Engineer: The surface this nanobody covers is a set of helices and an adjoining loop on the phage gp6-like head-tail connector protein of Lacticaseibacillus saniviri.

The target sequence is: MHITHSGEDEYLQDLLDQAQKAVGEITGDTVEGETLPPEFQELIFERARYAYNDQLEFFNENFRDALLSRALQNYKPGGDTDE

The starting nanobody is: QVQLQESGGGLVQPGGSLRLSCAASGSDFRILISGWYRQTPGNQRELVATIWINGRILYADSLKGRFTISRENAENTVYLQMNSLKPEDTAIYYCKYYIFDKRLGFADYWGQGTQVTVSS

Here is the predicted structure of the unmutated complex.
Amino acid sequence: MHITHSGEDEYLQDLLDQAQKAVGEITGDTVEGETLPPEFQELIFERARYAYNDQLEFFNENFRDALLSRALQNYKPGGDTDE
Amino acid sequence: QVQLQESGGGLVQPGGSLRLSCAASGSDFRILISGWYRQTPGNQRELVATIWINGRILYADSLKGRFTISRENAENTVYLQMNSLKPEDTAIYYCKYYIFDKRLGFADYWGQGTQVTVSS
């Protein structure tokens, strides 16, 4: 299926939007107004790249440590589990 | 295939202003994210501001209000307006482009950097 230039931009933006949602569900990162953690941005870009290349099944494994690092940084001490 | 050219750096007194520009040249690519990072000796590059393909703009918290990112899509150029400059803004400023190229797919490129020095 071939996308025109304006449709190409829309497709590329959809890949980025999907990546933001999926990564954010794993890491707990959000966009608050005009701020976004730089590590979140990098993960969004890489997930979109993997999706474009039909390699999405490898993304979580290949970025496991980065995803976990973000999740740990978003964890609030004193929640369900003390440590 | 994509070349980045930064300009606009230099020496400025505290309270002054500078405008950086970074033009991306090459053929047959789309810009997904572009923006600016900065680096002082001994530290990692830190994000200053980025602008996304859909126009979303993101700033580092500490710089919001003093720095403004903008772009000119027809010329594939991103700008950083820096106002109320302080000595701690002294750094090498790098532009960065995240692109889509039909042959290469998703790729990212750094500029070579431009020095900004804020000193009396």

How do they meet?

Analyst: The structures and outcomes here all come from computation, with nothing measured by experiment. Numbering is sequential along each chain, not an antibody scheme. The binder's CDR1 and CDR3 loops cover a hydrophobic patch around target L12, F45 and Y52. CDR2 reaches from target Q13, past Q41, to the loop at E34 to L36.

Engineer: The starting nanobody is our working design, then. What does F100->Y in CDR3 do?

Analyst: It is predicted to impair binding. Both rings lie against target E8, L12 and Y52, and the new hydroxyl hydrogen-bonds to Y52. Binder W52, however, loses its hydrogen bond to target Q41, which may offset that gain.

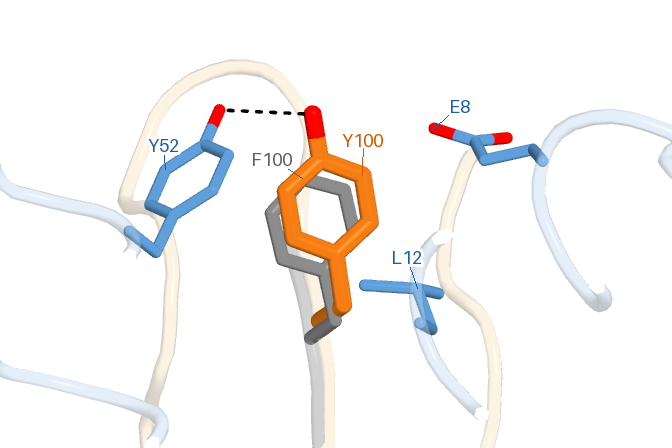
F100->Y beside target E8, L12 and Y52, with the old side chain gray, the new one orange and target residues blue. Each close-up shows one of several predicted models, with close polar atoms joined by dashes; only those that persist from model to model count as bonds in the text.

Engineer: What about L32->K + T50->K + F106->L?

Analyst: Binding is predicted to be severely impaired. Originally, binder L32 and F106 cover the patch around target L12 and F45, while T50 hydrogen-bonds to target Q41. The mutant cannot be placed reliably. Burying lysine charges could be costly, but no single mutation can be blamed.

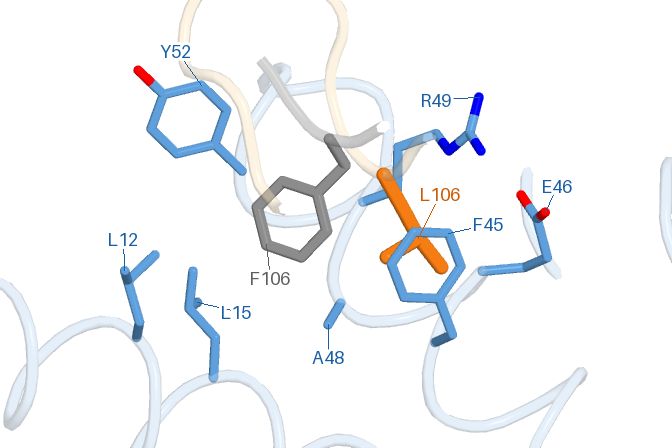
F106->L, overlaid on the earlier design's pose, near target L12, L15, F45 and Y52.

Engineer: And L32->Y + I33->L, both in CDR1?

Analyst: That pair is predicted to impair binding greatly. L32 normally nestles among target L12, L16 and F45, and I33 rests against target Q41. Tyrosine may be too bulky here, though the mutant's position is too uncertain to tell.

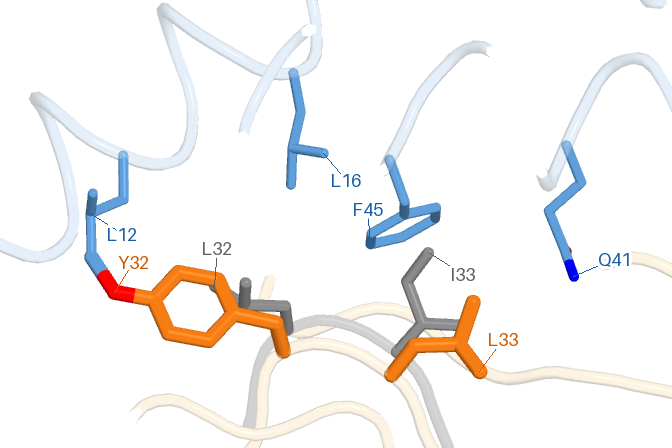
L32->Y + I33->L with target L12, L16, Q41 and F45.

Engineer: How does I57->L in CDR2 fare?

Analyst: It is predicted to improve binding and enters the working design. Either side chain only grazes target E34, so the contacts don't explain the gain.

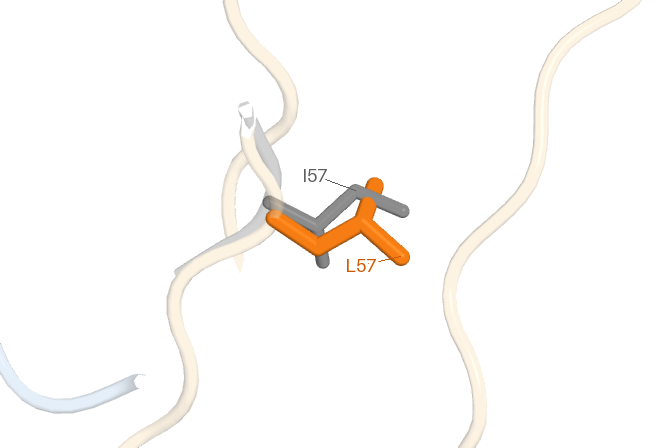
I57->L, with no target residue near enough to draw.

Engineer: What happens with R56->K + K102->G?

Analyst: The mutant is predicted to impair binding and is set aside. Lysine at 56 keeps arginine's hydrogen bond to target Q20, while glycine in CDR3 gives up a faint touch on target E8. Such small differences leave the cause unclear.

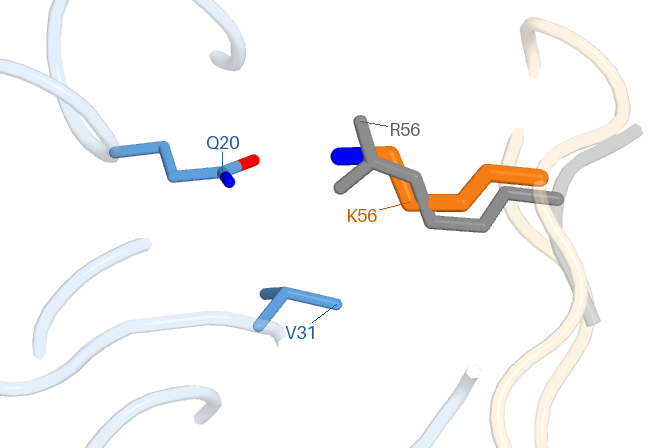
R56->K near target Q20 and V31.

Engineer: And T50->Q + Y59->H + K102->V?

Analyst: Together they are predicted to impair binding sharply. Glutamine loses threonine's hydrogen bond to target Q41, and binder Y37 loses its own. H59 keeps the backbone pairing with target E34, but V102 has no lasting contact and binder L32 leaves target L16. Disturbed bonding around Q41 is a plausible cause.

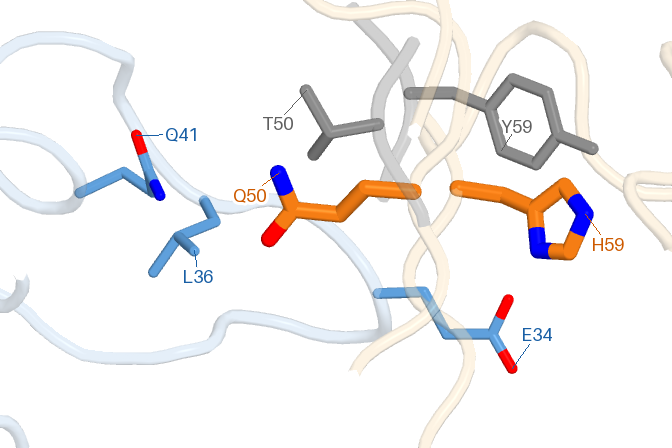
Y59->H + T50->Q with target E34, L36 and Q41.

Engineer: What of I53->T + L57->P + F100->Y?

Analyst: A large impairment of binding is predicted. Threonine hardly reaches target Q13, where isoleucine packs. Y100 bonds to target Y52 but leaves E8, and binder R30 leaves target L12. New salt bridges to target E8 and E42 evidently don't compensate. Proline might also strain CDR2, but its effect isn't isolated.

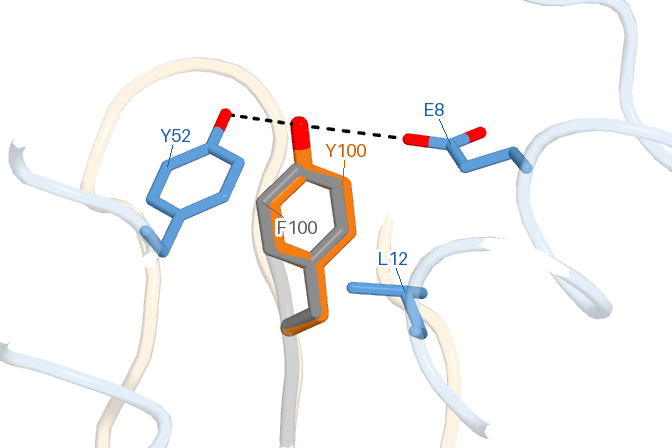
F100->Y in this mutant, beside target E8, L12 and Y52.

Engineer: How about T50->S + Y59->S + F106->Y?

Analyst: This set is also predicted to impair binding heavily. The serines keep the hydrogen bonds to target Q41 and E34 but lose the packing against them, and Y106 no longer meets target L15. That suggests hydrogen bonds need a close fit around them.

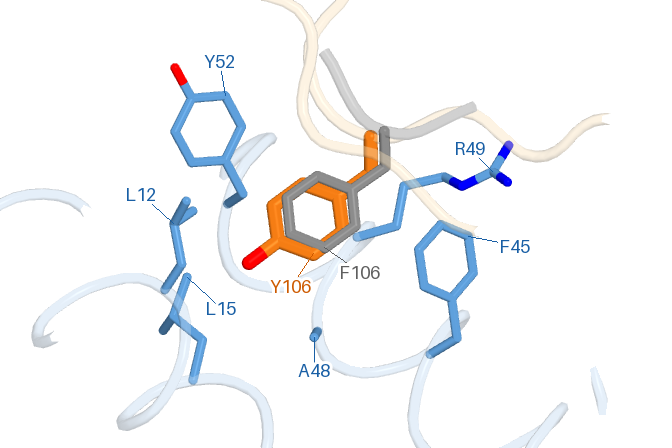
F106->Y among target L12, L15, F45, A48, R49 and Y52.

Engineer: What does L58->D in CDR2 do?

Analyst: It is predicted to impair binding, so leucine stays. Leucine lies against target E34 and L36, whereas aspartate keeps only L36. Binder T50, I53 and Y59 also lose packing, despite new hydrogen bonds to target T35. A negative charge probably sits poorly beside E34.

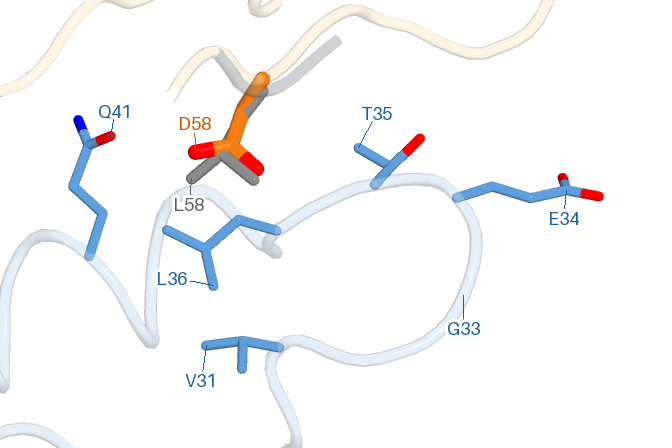
L58->D near target E34, T35, L36 and Q41.

Engineer: And F106->M in CDR3?

Analyst: Predicted binding is essentially unchanged, and the working design keeps phenylalanine. Methionine holds target F45, A48, R49 and Y52 while losing L12 and L15, so a flexible hydrophobic chain seems adequate.

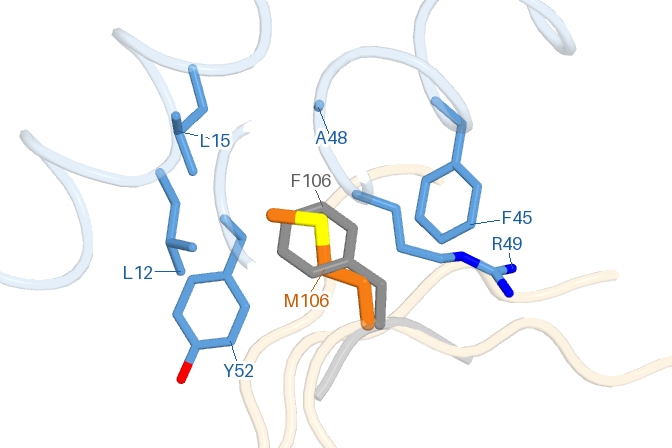
F106->M among target L12, L15, F45, A48, R49 and Y52.

Engineer: What about F100->M?

Analyst: It too leaves predicted binding about level and isn't kept. Methionine drops the contact with target E8 but still covers L12 and Y52, suggesting the ring is dispensable.

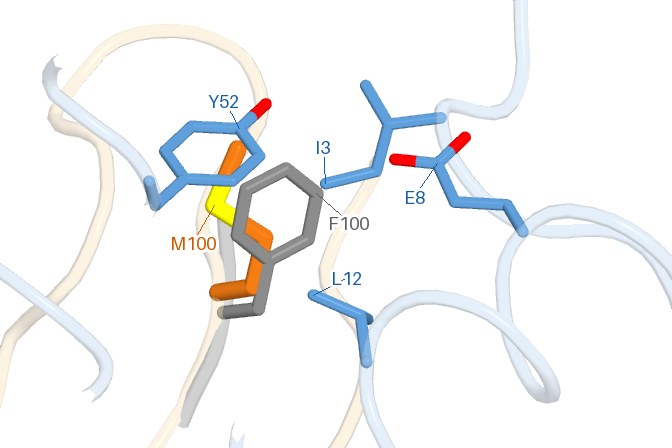
F100->M with target I3, E8, L12 and Y52.

Engineer: How does L32->F fare?

Analyst: This single mutation is predicted to impair binding severely. Leucine fits against target L12, L16 and F45, while phenylalanine yields no trustworthy arrangement. As both are hydrophobic, size or shape is the likely problem.

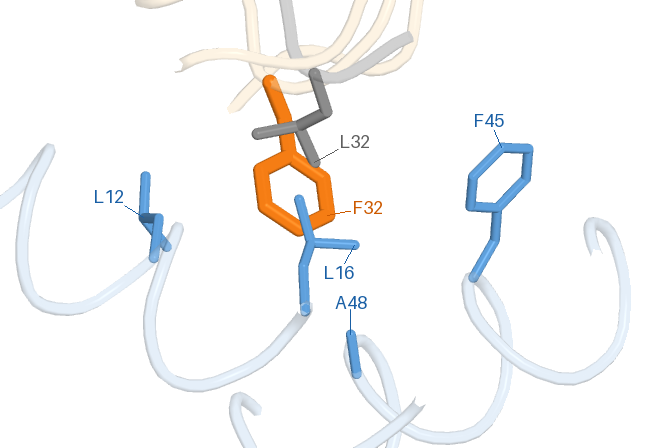
L32->F near target L12, L16, F45 and A48.

Engineer: And I53->M + R56->L in CDR2?

Analyst: Binding is predicted to improve, and both join the working design. Where isoleucine meets only target Q13, methionine spreads across D9, L12, Q13 and L16. L56 gives up the hydrogen bond to target Q20. The wider packing may outweigh that loss, although neither mutation appears alone.

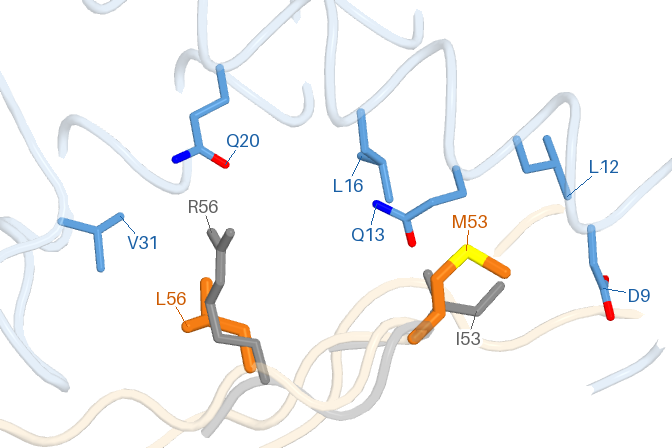
I53->M + R56->L with target D9, L12, Q13, L16 and Q20.

Engineer: What comes of I31->T + L58->N + L104->G?

Analyst: They are predicted to improve binding, and all three carry forward. Positions 31 and 104 have no persistent target contact before or after. L58 simply leans on the target loop, whereas N58 hydrogen-bonds to the backbone of target L36 and to Q41. Binder Y59 gains a bond to target T35, and L57 settles against E34, though binder W52 loses its bond to Q41. A neutral amide may suit this polar edge, but the credit can't be divided.

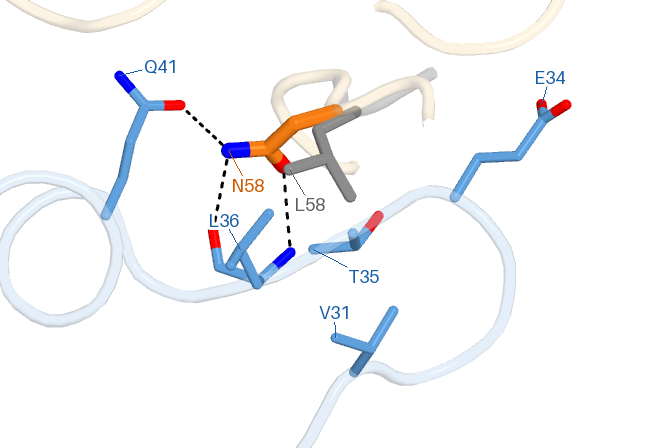
L58->N beside target E34, T35, L36 and Q41.

Engineer: What about L32->Y + K96->R + Y98->I?

Analyst: The prediction is greatly impaired binding. R96 preserves lysine's salt bridge to target E42, but I98 loses tyrosine's hydrogen bonds to Q41 and E42. Y32 gains contacts, including a bond to the backbone of target L12, while binder R30, I33 and M53 each lose some packing. Crowding at 32 and the missing hydroxyl at 98 could both contribute.

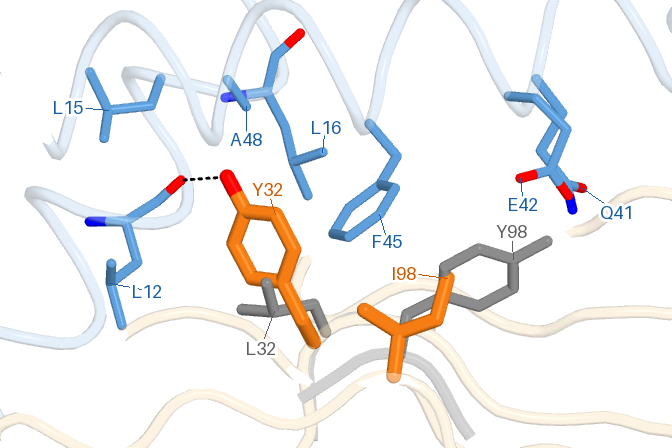
L32->Y + Y98->I with target L12, L16, Q41, E42 and F45.

Engineer: And N58->F + Y98->H?

Analyst: These are predicted to impair binding. F58 trades asparagine's hydrogen bonds for packing on target V31, T35 and L36, and binder L57 and Y59 lose loop contacts. H98 still bonds to target E42 but not Q41. The thinner polar network may be responsible, even though binder W52 regains its bond to Q41.

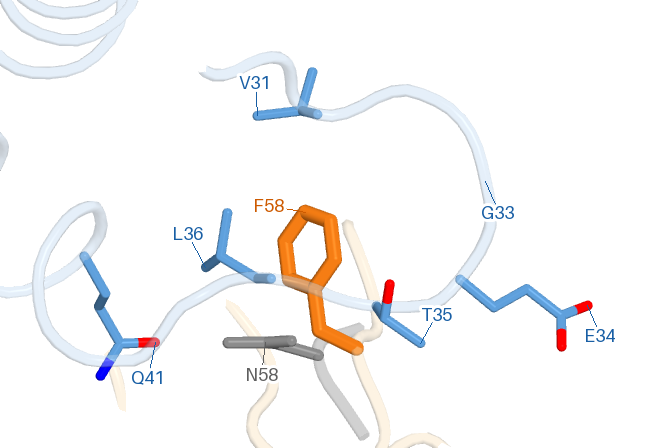
N58->F near target V31, T35, L36 and Q41.

Engineer: How does M53->S + L57->T + N58->L compare?

Analyst: It is predicted to impair binding by a wide margin. Serine replaces methionine's broad packing with a hydrogen bond to target Q13, T57 only brushes target E34, and L58 cannot make asparagine's bonds. This strips out much of the contact CDR2 has gained, which probably explains the drop.

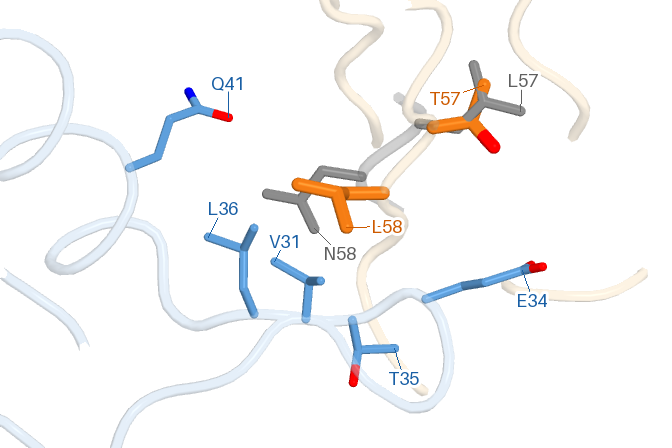
N58->L + L57->T with target V31, E34, T35, L36 and Q41.

Engineer: What does F100->Y do on the present working design?

Analyst: Here predicted binding hardly moves, and F100 stays. Tyrosine keeps the same packing and adds hydrogen bonds to target E8 and Y52. Its earlier penalty may be absent because binder W52 now has no bond to Q41 to lose.

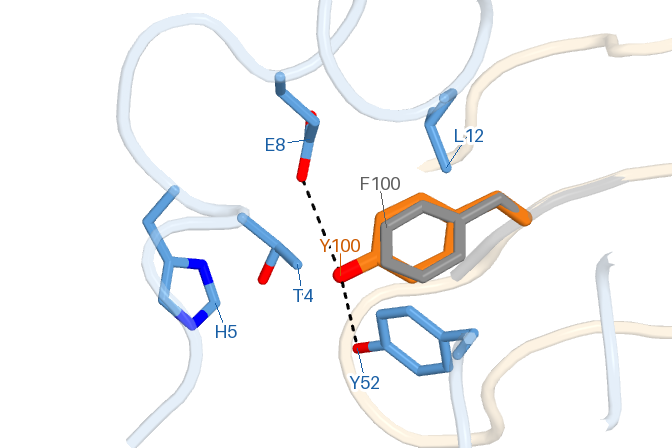
F100->Y near target H5, E8, L12 and Y52.

Engineer: And R30->I in CDR1?

Analyst: Binding is predicted to stay much the same, so arginine remains. Isoleucine forfeits the salt bridge to target D9 but keeps L12, and both it and binder K102 rest against target E8. The exchanges appear to balance.

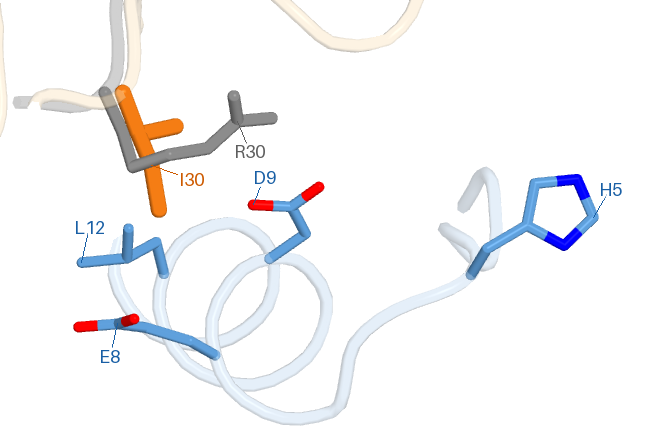
R30->I beside target H5, E8, D9 and L12.

Engineer: Which design comes out best overall?

Analyst: The one carrying I31->T + I53->M + R56->L + I57->L + L58->N + L104->G. It is predicted to bind far better than the start, with a confidently modelled interface.

Its sequence is: QVQLQESGGGLVQPGGSLRLSCAASGSDFRTLISGWYRQTPGNQRELVATIWMNGLLNYADSLKGRFTISRENAENTVYLQMNSLKPEDTAIYYCKYYIFDKRGGFADYWGQGTQVTVSS

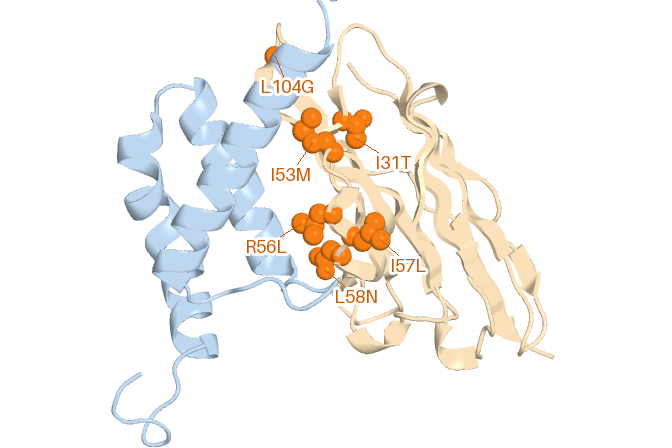
The whole final complex, with the target pale blue, the binder pale orange and side chains that differ from the start as orange spheres.

Engineer: So what does this target want from a binder?

Analyst: The predictions favor well-fitted hydrophobic cover on the helices around target L12 and F45. That means leucine at binder 32, methionine at 53 (seen only alongside L56), and phenylalanine or methionine at 100 and 106.

Around target Q41 and E42, they favor a polar network from binder Y37, T50, N58, K96 and Y98. Along the target loop, they favor leucine at 57, a neutral amide at 58, and Y59 pairing its backbone with target E34. Several of these preferences rest on combined mutations and are less certain.

The clearest things to avoid are an aromatic ring at 32 and a negative charge at 58. Every mutant replacing T50 or Y98 is also predicted to impair binding, though each carries other mutations. Extra hydrogen bonds alone bring no predicted gain, as tyrosine at 100 shows.